# Mutations in a nanobody against a DUF2247 domain-containing protein

The target is a DUF2247 domain-containing protein from Bacillota.

Target sequence: MDSLIFELKYDFVSKRVQLTWKDILYAINRKLLPSDSAIEHATVKVSQGEEYNQTLLDLASLYKGESVQPYLDELARLDSGQDDTILNEKWLYLVLDWVFENKDNYADPLGIVEQIYADFDYPEVIASFVRYMPSDEPPLGTLELNEARLYEKWKDYLDIQRKRFSDTNFS

Starting nanobody, numbered sequentially along the chain: QVQLQESGGGLVQPGGSLRLSCAASGSTSSIVLMGWYRQAPGKQRELVAAIISDGRTIYADSVKGRFTISRDNAKNTVYLQMNSLKPEDTAVYYCTALSTDAVQFYWGQGTQVTVSS

Here is the predicted structure of the unmutated complex.
């Protein structure tokens, strides 16, 4: 069920959503981000000068490959957080946006959507562009047109989520 | 690029004092933080003290009241005054600087501080 592995880039996710320490912990535990992303995020937070403390500085100063877990666990524990539902929805969006932006790297991007659907426990919000799911709409006459409609629904979902999570990035 | 040059380490008796210096050169206008970490053999590197470009300071609990960090902005140099030294302060002390241009920590070569009776 969870054999699908995505490794998103820190730069990609940080430009799209406001990242909390719970987000970073969630993503690293699910192998959606490499563990070095915690170091990168901490370095960004220190360089911005908004908040800092010893745990943050210690994380930001780690050498590549050193264990991030103790610092990340502490920072995530102290974070006034989102519930698990919001984390799941945010990372579902980020993974689907990654695949859409990089669809030329996949032989069958709609097949990847099917795998993401299963990996995120069948979220209803994306069911309308999962290729094997029943459609409420009449067929469009060709496979190419029916697939184009799925890509358009995928894009429409991303546009909605992008606006949703960009508003939380508003200072 | 930022280069860091440390000085002032050495051997000192318990209760003694040392002053470490670290001069930054290169692209120094983007440095937002300078500080000191230390690492004893077999232990994880730990923060000693840091100073932010706006003057705020951070100290590890183990050194508060004994160590003082300061910065000479004109010389892009940070100092660590270490008083009332204890054997557990024995470590290699590394100067560090964070640059906003590269969003990257830079490190010095380290200077040995040994506190032994």
């Amino acid at each position: 069920m969870d054999s699908l592995i995505f490794e998103l880039k820190y730069d990609f996710v940080s430009k799209r959503v406001q990242l909390t320490w719970k987000d970073i912990l969630y993503a690293i535990n699910r192998k959606l981000l490499p563990s070095d992303s915690a170091i990168e995020h901490a370095t960004v937070k220190v360089s911005q000068g908004e908040e800092y403390n010893q745990t943050l500085l210690d994380l930001a100063s780690l050498y590549k490959g050193e264990s991030v877990q103790p610092y990340l666990d502490e920072l995530a524990r102290l974070d006034s957080g989102q519930d698990d539902t919001i984390l799941n929805e945010k990372w579902l969006y980020l993974v689907l946006d990654w695949v859409f932006e990089n669809k030329d790297n996949y032989a069958d991007p709609l097949g990847i959507v099917e795998q993401i659907y299963a990996d995120f426990d069948y979220p209803e919000v994306i069911a309308s562009f999962v290729r094997y799911m029943p459609s409420d709409e009449p067929p469009l006459g060709t496979l190419e047109l029916n697939e184009a409609r799925l890509y358009e629904k995928w894009k429409d979902y991303l546009d909605i989520q992008r606006k949703r999570f960009s508003d939380t990035n508003f200072s | 690029q930022v280069q860091l040059q440390e000085s002032g380490g050495g051997l000192v008796q318990p209760g003694g004092s040392l002053r470490l210096s670290c001069a930054a050169s290169g692209s120094t206008s983007s440095i937002v933080l300078m500080g000191w970490y230390r690492q004893a053999p077999g232990k994880q590197r730990e923060l000693v003290a840091a100073i932010i470009s706006d003057g705020r300071t951070i100290y590890a609990d183990s050194v508060k009241g004994r160590f003082t960090i300061s910065r000479d902005n004109a010389k892009n140099t940070v100092y660590l005054q270490m008083n009332s030294l204890k054997p557990e302060d024995t470590a290699v002390y590394y100067c560090t600087a964070l640059s906003t241009d590269a969003v990257q920590f830079y490190w010095g070569q380290g200077t040995q501080v040994t506190v032994s009776s």

The structures and all effects on binding are a prediction model's presumably sensible estimates, and none has been measured.

## R56H

The first candidate replaces Arg56, in the nanobody's CDR2, with histidine. In the starting design, which serves as the parent, this arginine lies against the target's Tyr52.

Computed binding is essentially unchanged, and the mutation is not kept. His56 makes no lasting contact with the target, probably because it lacks arginine's reach. The contact from position 56 thus seems to contribute little in this parent.

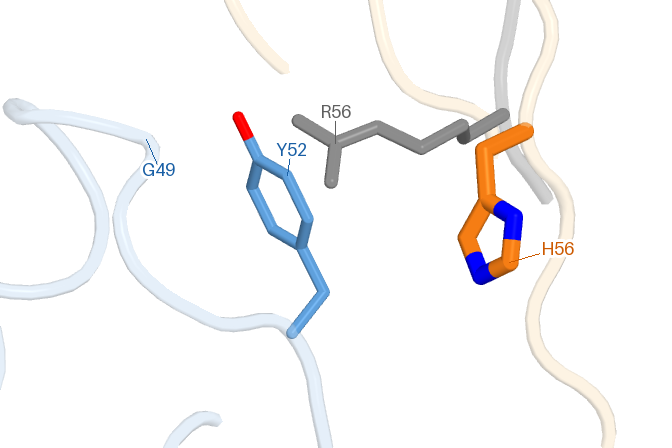
R56H beside target Gly49 and Tyr52, with the old side chain in gray, the new one in orange and the target's residues in blue. Each close-up shows one of several predicted models, with close polar atoms joined by dashes; the text follows the consensus of the predictions, so the two can differ.

## L33G

Leu33 in CDR1 makes a hydrophobic contact with the target's Leu57. Mutation to glycine removes the side chain altogether.

The candidate is level with the parent by the score, so leucine stays. Gly33 has no stable contact with the target, but the interface adjusts elsewhere. The binder's Tyr37 gains a hydrogen bond to target Asp58, its Ile58 meets target Asn53 and Gln54, and its Arg45 loses a hydrogen bond to target Tyr63. The new contacts may offset the missing ones.

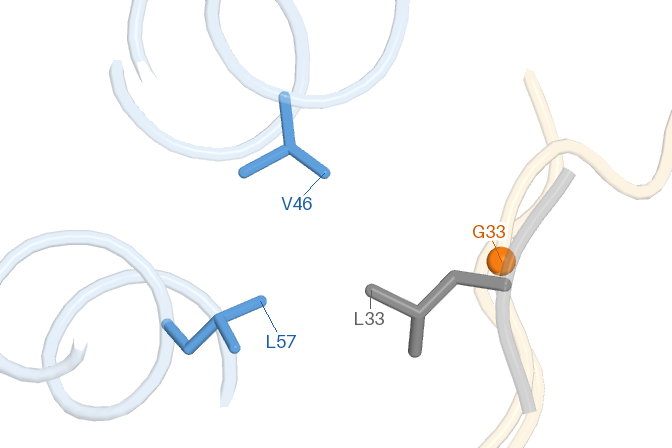
L33G with target residues Val46 and Leu57.

## Y59R

Tyr59 of CDR2 only grazes the target's Gln54. Here a positively charged arginine takes its place.

There is neither a predicted gain nor a loss, and the parent stands. Arg59 finds no steady partner, which suggests that the position is too peripheral to matter much. As with L33G, the binder's Tyr37 gains a hydrogen bond to target Asp58, while its Arg45 gives up the one to target Tyr63.

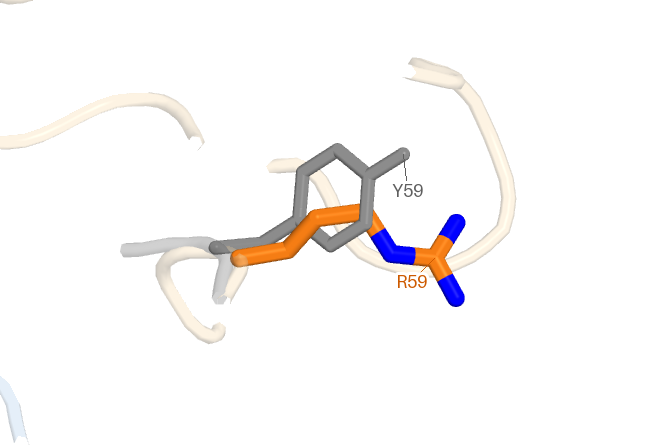
The site of Y59R, with no target residue near enough to be drawn.

## A50R

Ala50, also in CDR2, is in marginal contact with the target's Leu57. This candidate exchanges its methyl group for the long side chain of arginine.

The modelled interface deteriorates severely, and the mutation is discarded. The nanobody can no longer be placed on the target with confidence, so no new contacts can be described. A plausible explanation is that the space beside target Leu57 cannot accommodate a bulky group whose charge needs water or a partner.

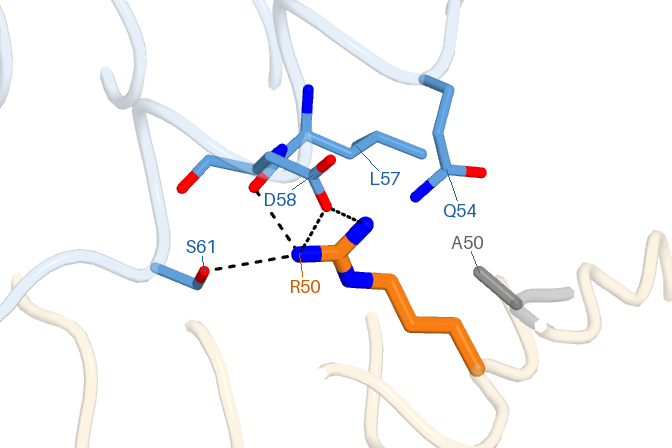
A50R and target residues Gln54, Leu57, Asp58 and Ser61.

## T100E

In CDR3, Thr100 rests against Ser47, near the end of a target helix. Glutamate brings a longer side chain and a negative charge.

Computed binding holds about steady, leaving the parent in place. Glu100 only brushes target Ser47 and forms no salt bridge, so its charge appears to go unused. The binder's Tyr37 gains hydrogen bonds to the side chain and backbone of target Asp58, and its Arg45 loses the bond to target Tyr63.

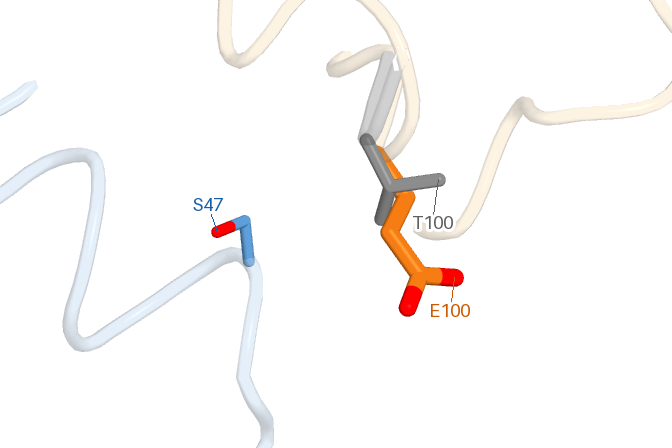
T100E next to the target's Ser47.

## T100A

The same Thr100, in contact with target Ser47, now becomes alanine, losing its hydroxyl and its branch.

The result is a predicted gain, and T100A becomes the parent. Ala100 hardly reaches target Ser47 and no new contacts appear, so the contacts do not explain the gain. Glutamate loosens the same contact without benefit, which hints that small size or an effect on loop conformation is what counts.

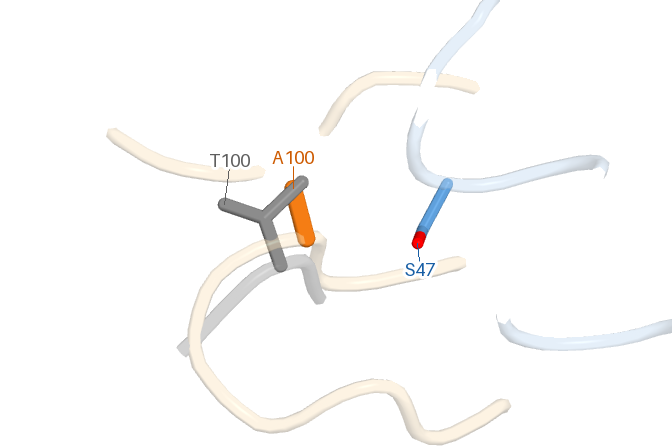
T100A next to the target's Ser47.

## F105V

The ring of Phe105 in CDR3 spans the target's Thr43, Ala60 and Ser61. Valine keeps the position hydrophobic but is shorter and branched.

Computed binding goes down sharply, and phenylalanine is retained. The prediction yields no reliable arrangement of the complex. The ring probably serves as a bridge between two helical stretches of the target, a role for which valine would be too small.

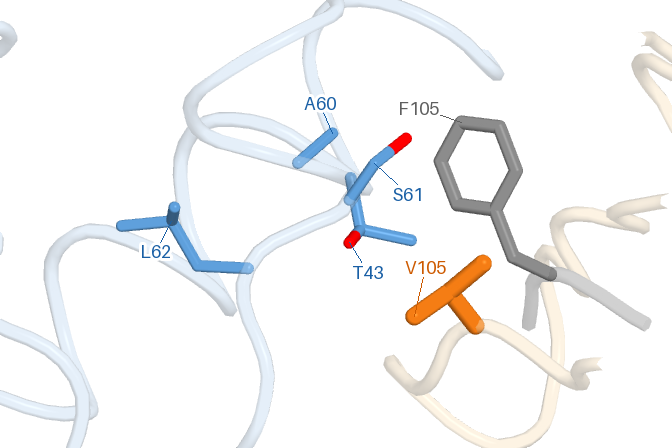
F105V among target residues Thr43, Ala60, Ser61 and Leu62.

## I52M

The nanobody's Ile52, in CDR2, sits against the target's Tyr52. The mutation substitutes methionine, which is similar in size but unbranched.

The modelled interface improves, making I52M/T100A the new parent. Met52 keeps the contact with target Tyr52. Relative to the previous parent, the binder's Leu47 and Phe105 gain contact with target Leu57, and its Ile58 with target Asn53. Methionine is flexible and its sulfur interacts well with aromatic rings, so it may fit the tyrosine while letting the surrounding surfaces settle closer.

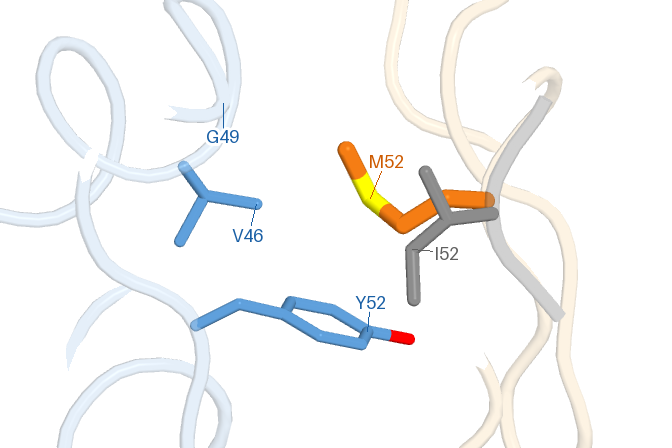
I52M with target residues Val46, Gly49 and Tyr52.

## L98F

Leu98 in CDR3 covers Val46 and Ser47 on a target helix. Phenylalanine puts a larger, flatter group there.

By the score, the candidate is on a par with the parent, and it is not adopted. Phe98 keeps leucine's contacts and extends to target Thr43, while the binder's Ala100 closes on target Ser47. However, the binder's Phe105 loses target Thr43 and Leu57, and its Leu47 also loses that leucine. The ring appears to redistribute packing without a net benefit.

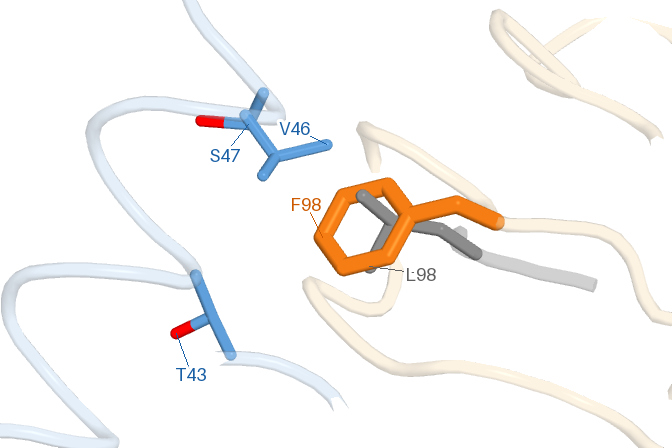
L98F beside target Thr43, Val46 and Ser47.

## V32I

Val32 of CDR1 touches the target's Ser47. Isoleucine lengthens it by a single carbon.

The modelled interface is about as good as before, and valine remains. Ile32 meets the same serine, while framework Trp107 loses a contact with target Tyr63. The extra carbon seemingly finds no further surface to cover.

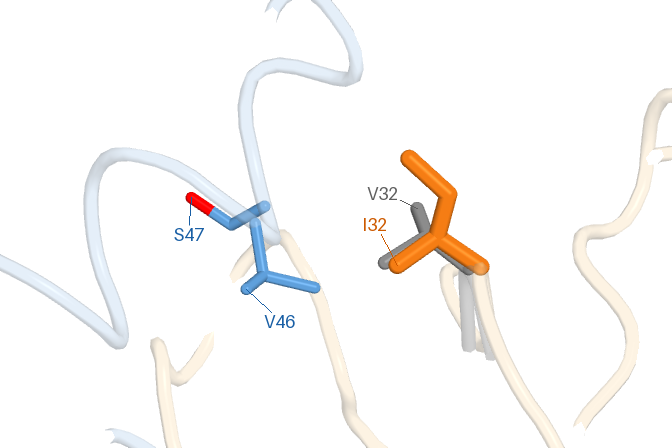
V32I beside target Val46 and Ser47.

## F105K

In the current parent, the binder's Phe105 contacts target Thr43, Leu57, Ala60 and Ser61. This candidate replaces it with lysine.

A large predicted loss follows, with no trustworthy binding geometry, and the parent is unchanged. Lysine is long but has no broad, flat face, and it would presumably carry a charge onto an uncharged patch. Together with F105V, this suggests that neither length nor hydrophobicity alone can stand in for the ring.

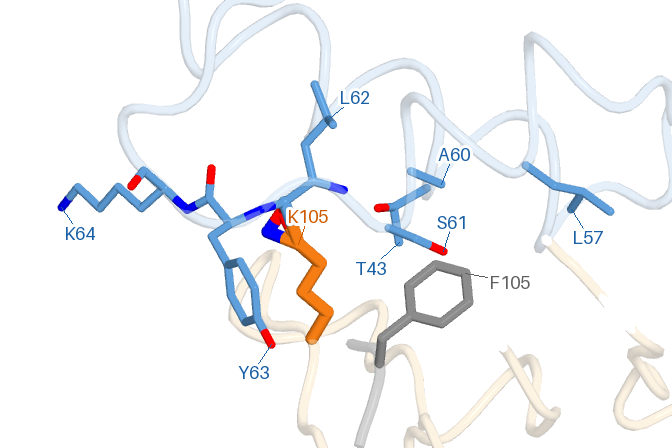
F105K with surrounding target residues, including Thr43, Leu57, Ala60 and Ser61.

## V103H

Val103 in CDR3 lies on the target's Thr43 and Val44. Histidine introduces a larger, polar ring.

Computed binding barely moves, and the mutation is set aside. His103 only skims those target residues. The binder also loses the hydrogen bond from Arg45 to target Tyr63, the contact of Leu98 with target Ser47, and that of Phe105 with target Thr43. The contacts do not show why this loosening costs so little.

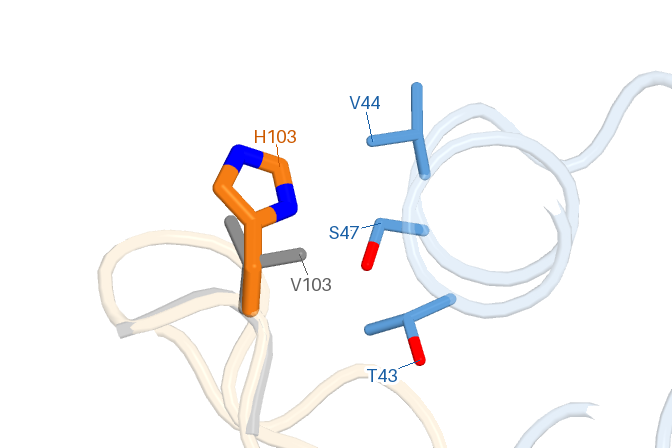
V103H near target Thr43, Val44 and Ser47.

## L98Y

The binder's Leu98, against target Val46 and Ser47, is now changed to tyrosine.

This candidate is far inferior by the score and is dropped. Yet Tyr98 touches target Thr43, Val46 and Ser47, and forms hydrogen bonds to that serine and to the threonine's backbone. The binder's Leu47 and Phe105 lose the same contacts as in L98F, so those losses alone cannot account for the outcome.

Since phenylalanine is tolerated, the hydroxyl is the likely cause. Its hydrogen bonds may fail to repay the cost of leaving water, or may hold the loop in a strained position.

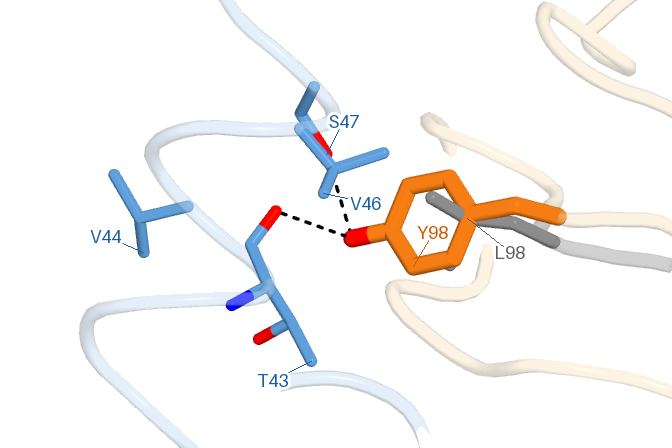
L98Y with target residues Thr43, Val44, Val46 and Ser47.

## F105H

Histidine replaces the binder's Phe105, offering a smaller, more polar aromatic ring where phenylalanine touches target Thr43, Leu57, Ala60 and Ser61.

The modelled interface deteriorates, though less than with valine or lysine, and Phe105 stays. His105 holds on to target Ala60 and Ser61 only. The binder's Arg45 loses its hydrogen bonds to target Tyr63 and the Ser61 backbone, and its Leu47 leaves target Leu57. New contacts from binder Met52 to target Val46 and from binder Val103 to target Glu40 evidently do not compensate. A flat ring seems to preserve part of the fit, with the rest requiring phenylalanine's larger nonpolar face.

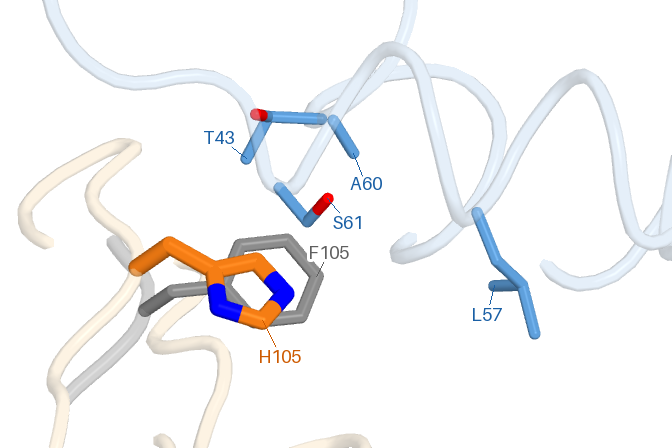
F105H among target Thr43, Leu57, Ala60 and Ser61.

## V103L

The binder's Val103, which rests on target Thr43 and Val44, is extended to leucine.

Computed binding goes up, and the mutation joins I52M/T100A. Leu103 touches the same target residues, while the binder's Arg45 loses its hydrogen bond to target Tyr63 and its Phe105 leaves target Thr43. No new partner explains the gain. Leucine may simply cover the methyl groups of this patch more fully than the shorter valine or the polar histidine.

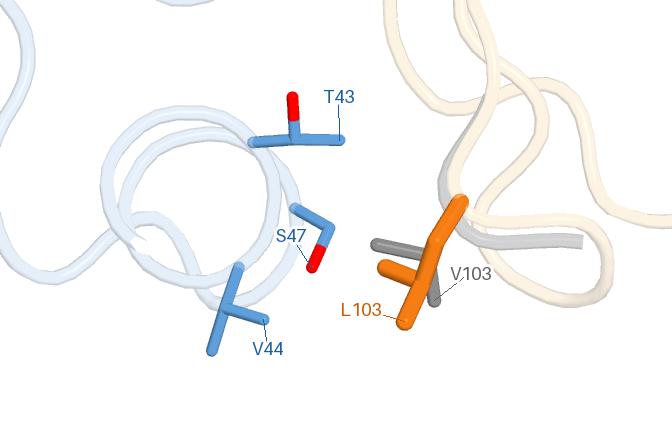
V103L near target Thr43, Val44 and Ser47.

## I52M/T100A/V103L

The best design overall carries I52M/T100A/V103L. It is far superior to the starting nanobody by the score, and its interface is predicted with confidence.

Final sequence: QVQLQESGGGLVQPGGSLRLSCAASGSTSSIVLMGWYRQAPGKQRELVAAIMSDGRTIYADSVKGRFTISRDNAKNTVYLQMNSLKPEDTAVYYCTALSADALQFYWGQGTQVTVSS

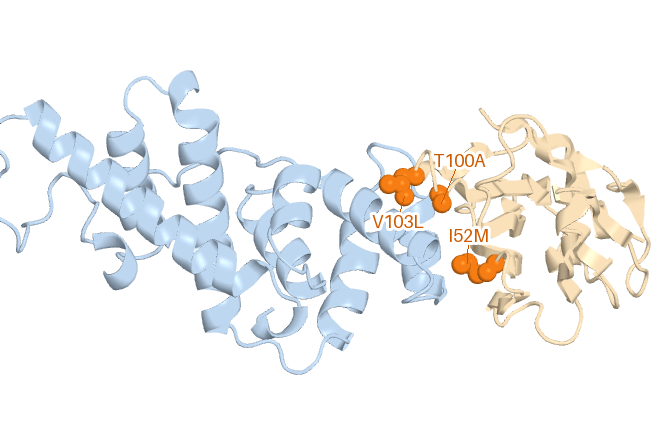
The whole final complex, with the target in pale blue, the binder in pale orange and the side chains that differ from the start as orange spheres.

## What the predictions favor against this target

The clearest preference is for phenylalanine at binder position 105, lying over target Leu57, Ala60 and Ser61. Nearby, the target helix bearing Thr43, Val44, Val46 and Ser47 suits moderately sized aliphatic side chains on the binder: leucine at 103 and 98, and valine or isoleucine at 32. A small alanine is favored at binder position 100, and phenylalanine at 98 is tolerated without benefit.

The target's Tyr52 is met by the binder's Leu33, Met52, Arg56 and Ile58. Flexible methionine is favored over isoleucine at 52, whereas positions 33 and 56 each tolerate a mutation that removes their contact.

The nanobody framework supplies most of the polar contacts. Its Tyr37 forms hydrogen bonds with target Asp58 and Ser61, and its Arg45 bonds to the backbone of target Ser61 and forms a salt bridge with target Glu66. Framework Leu47 covers target Gln54 and Leu57, and framework Trp107 covers target Ser61 and Tyr63. No candidate mutates these positions, so their importance is inferred from the modelled structure alone.

The predictions disfavor a smaller, polar or charged replacement for the binder's Phe105, an arginine in place of its Ala50, and a tyrosine at its position 98, despite the hydrogen bonds that tyrosine makes. They favor modest adjustments of nonpolar shape at existing contacts.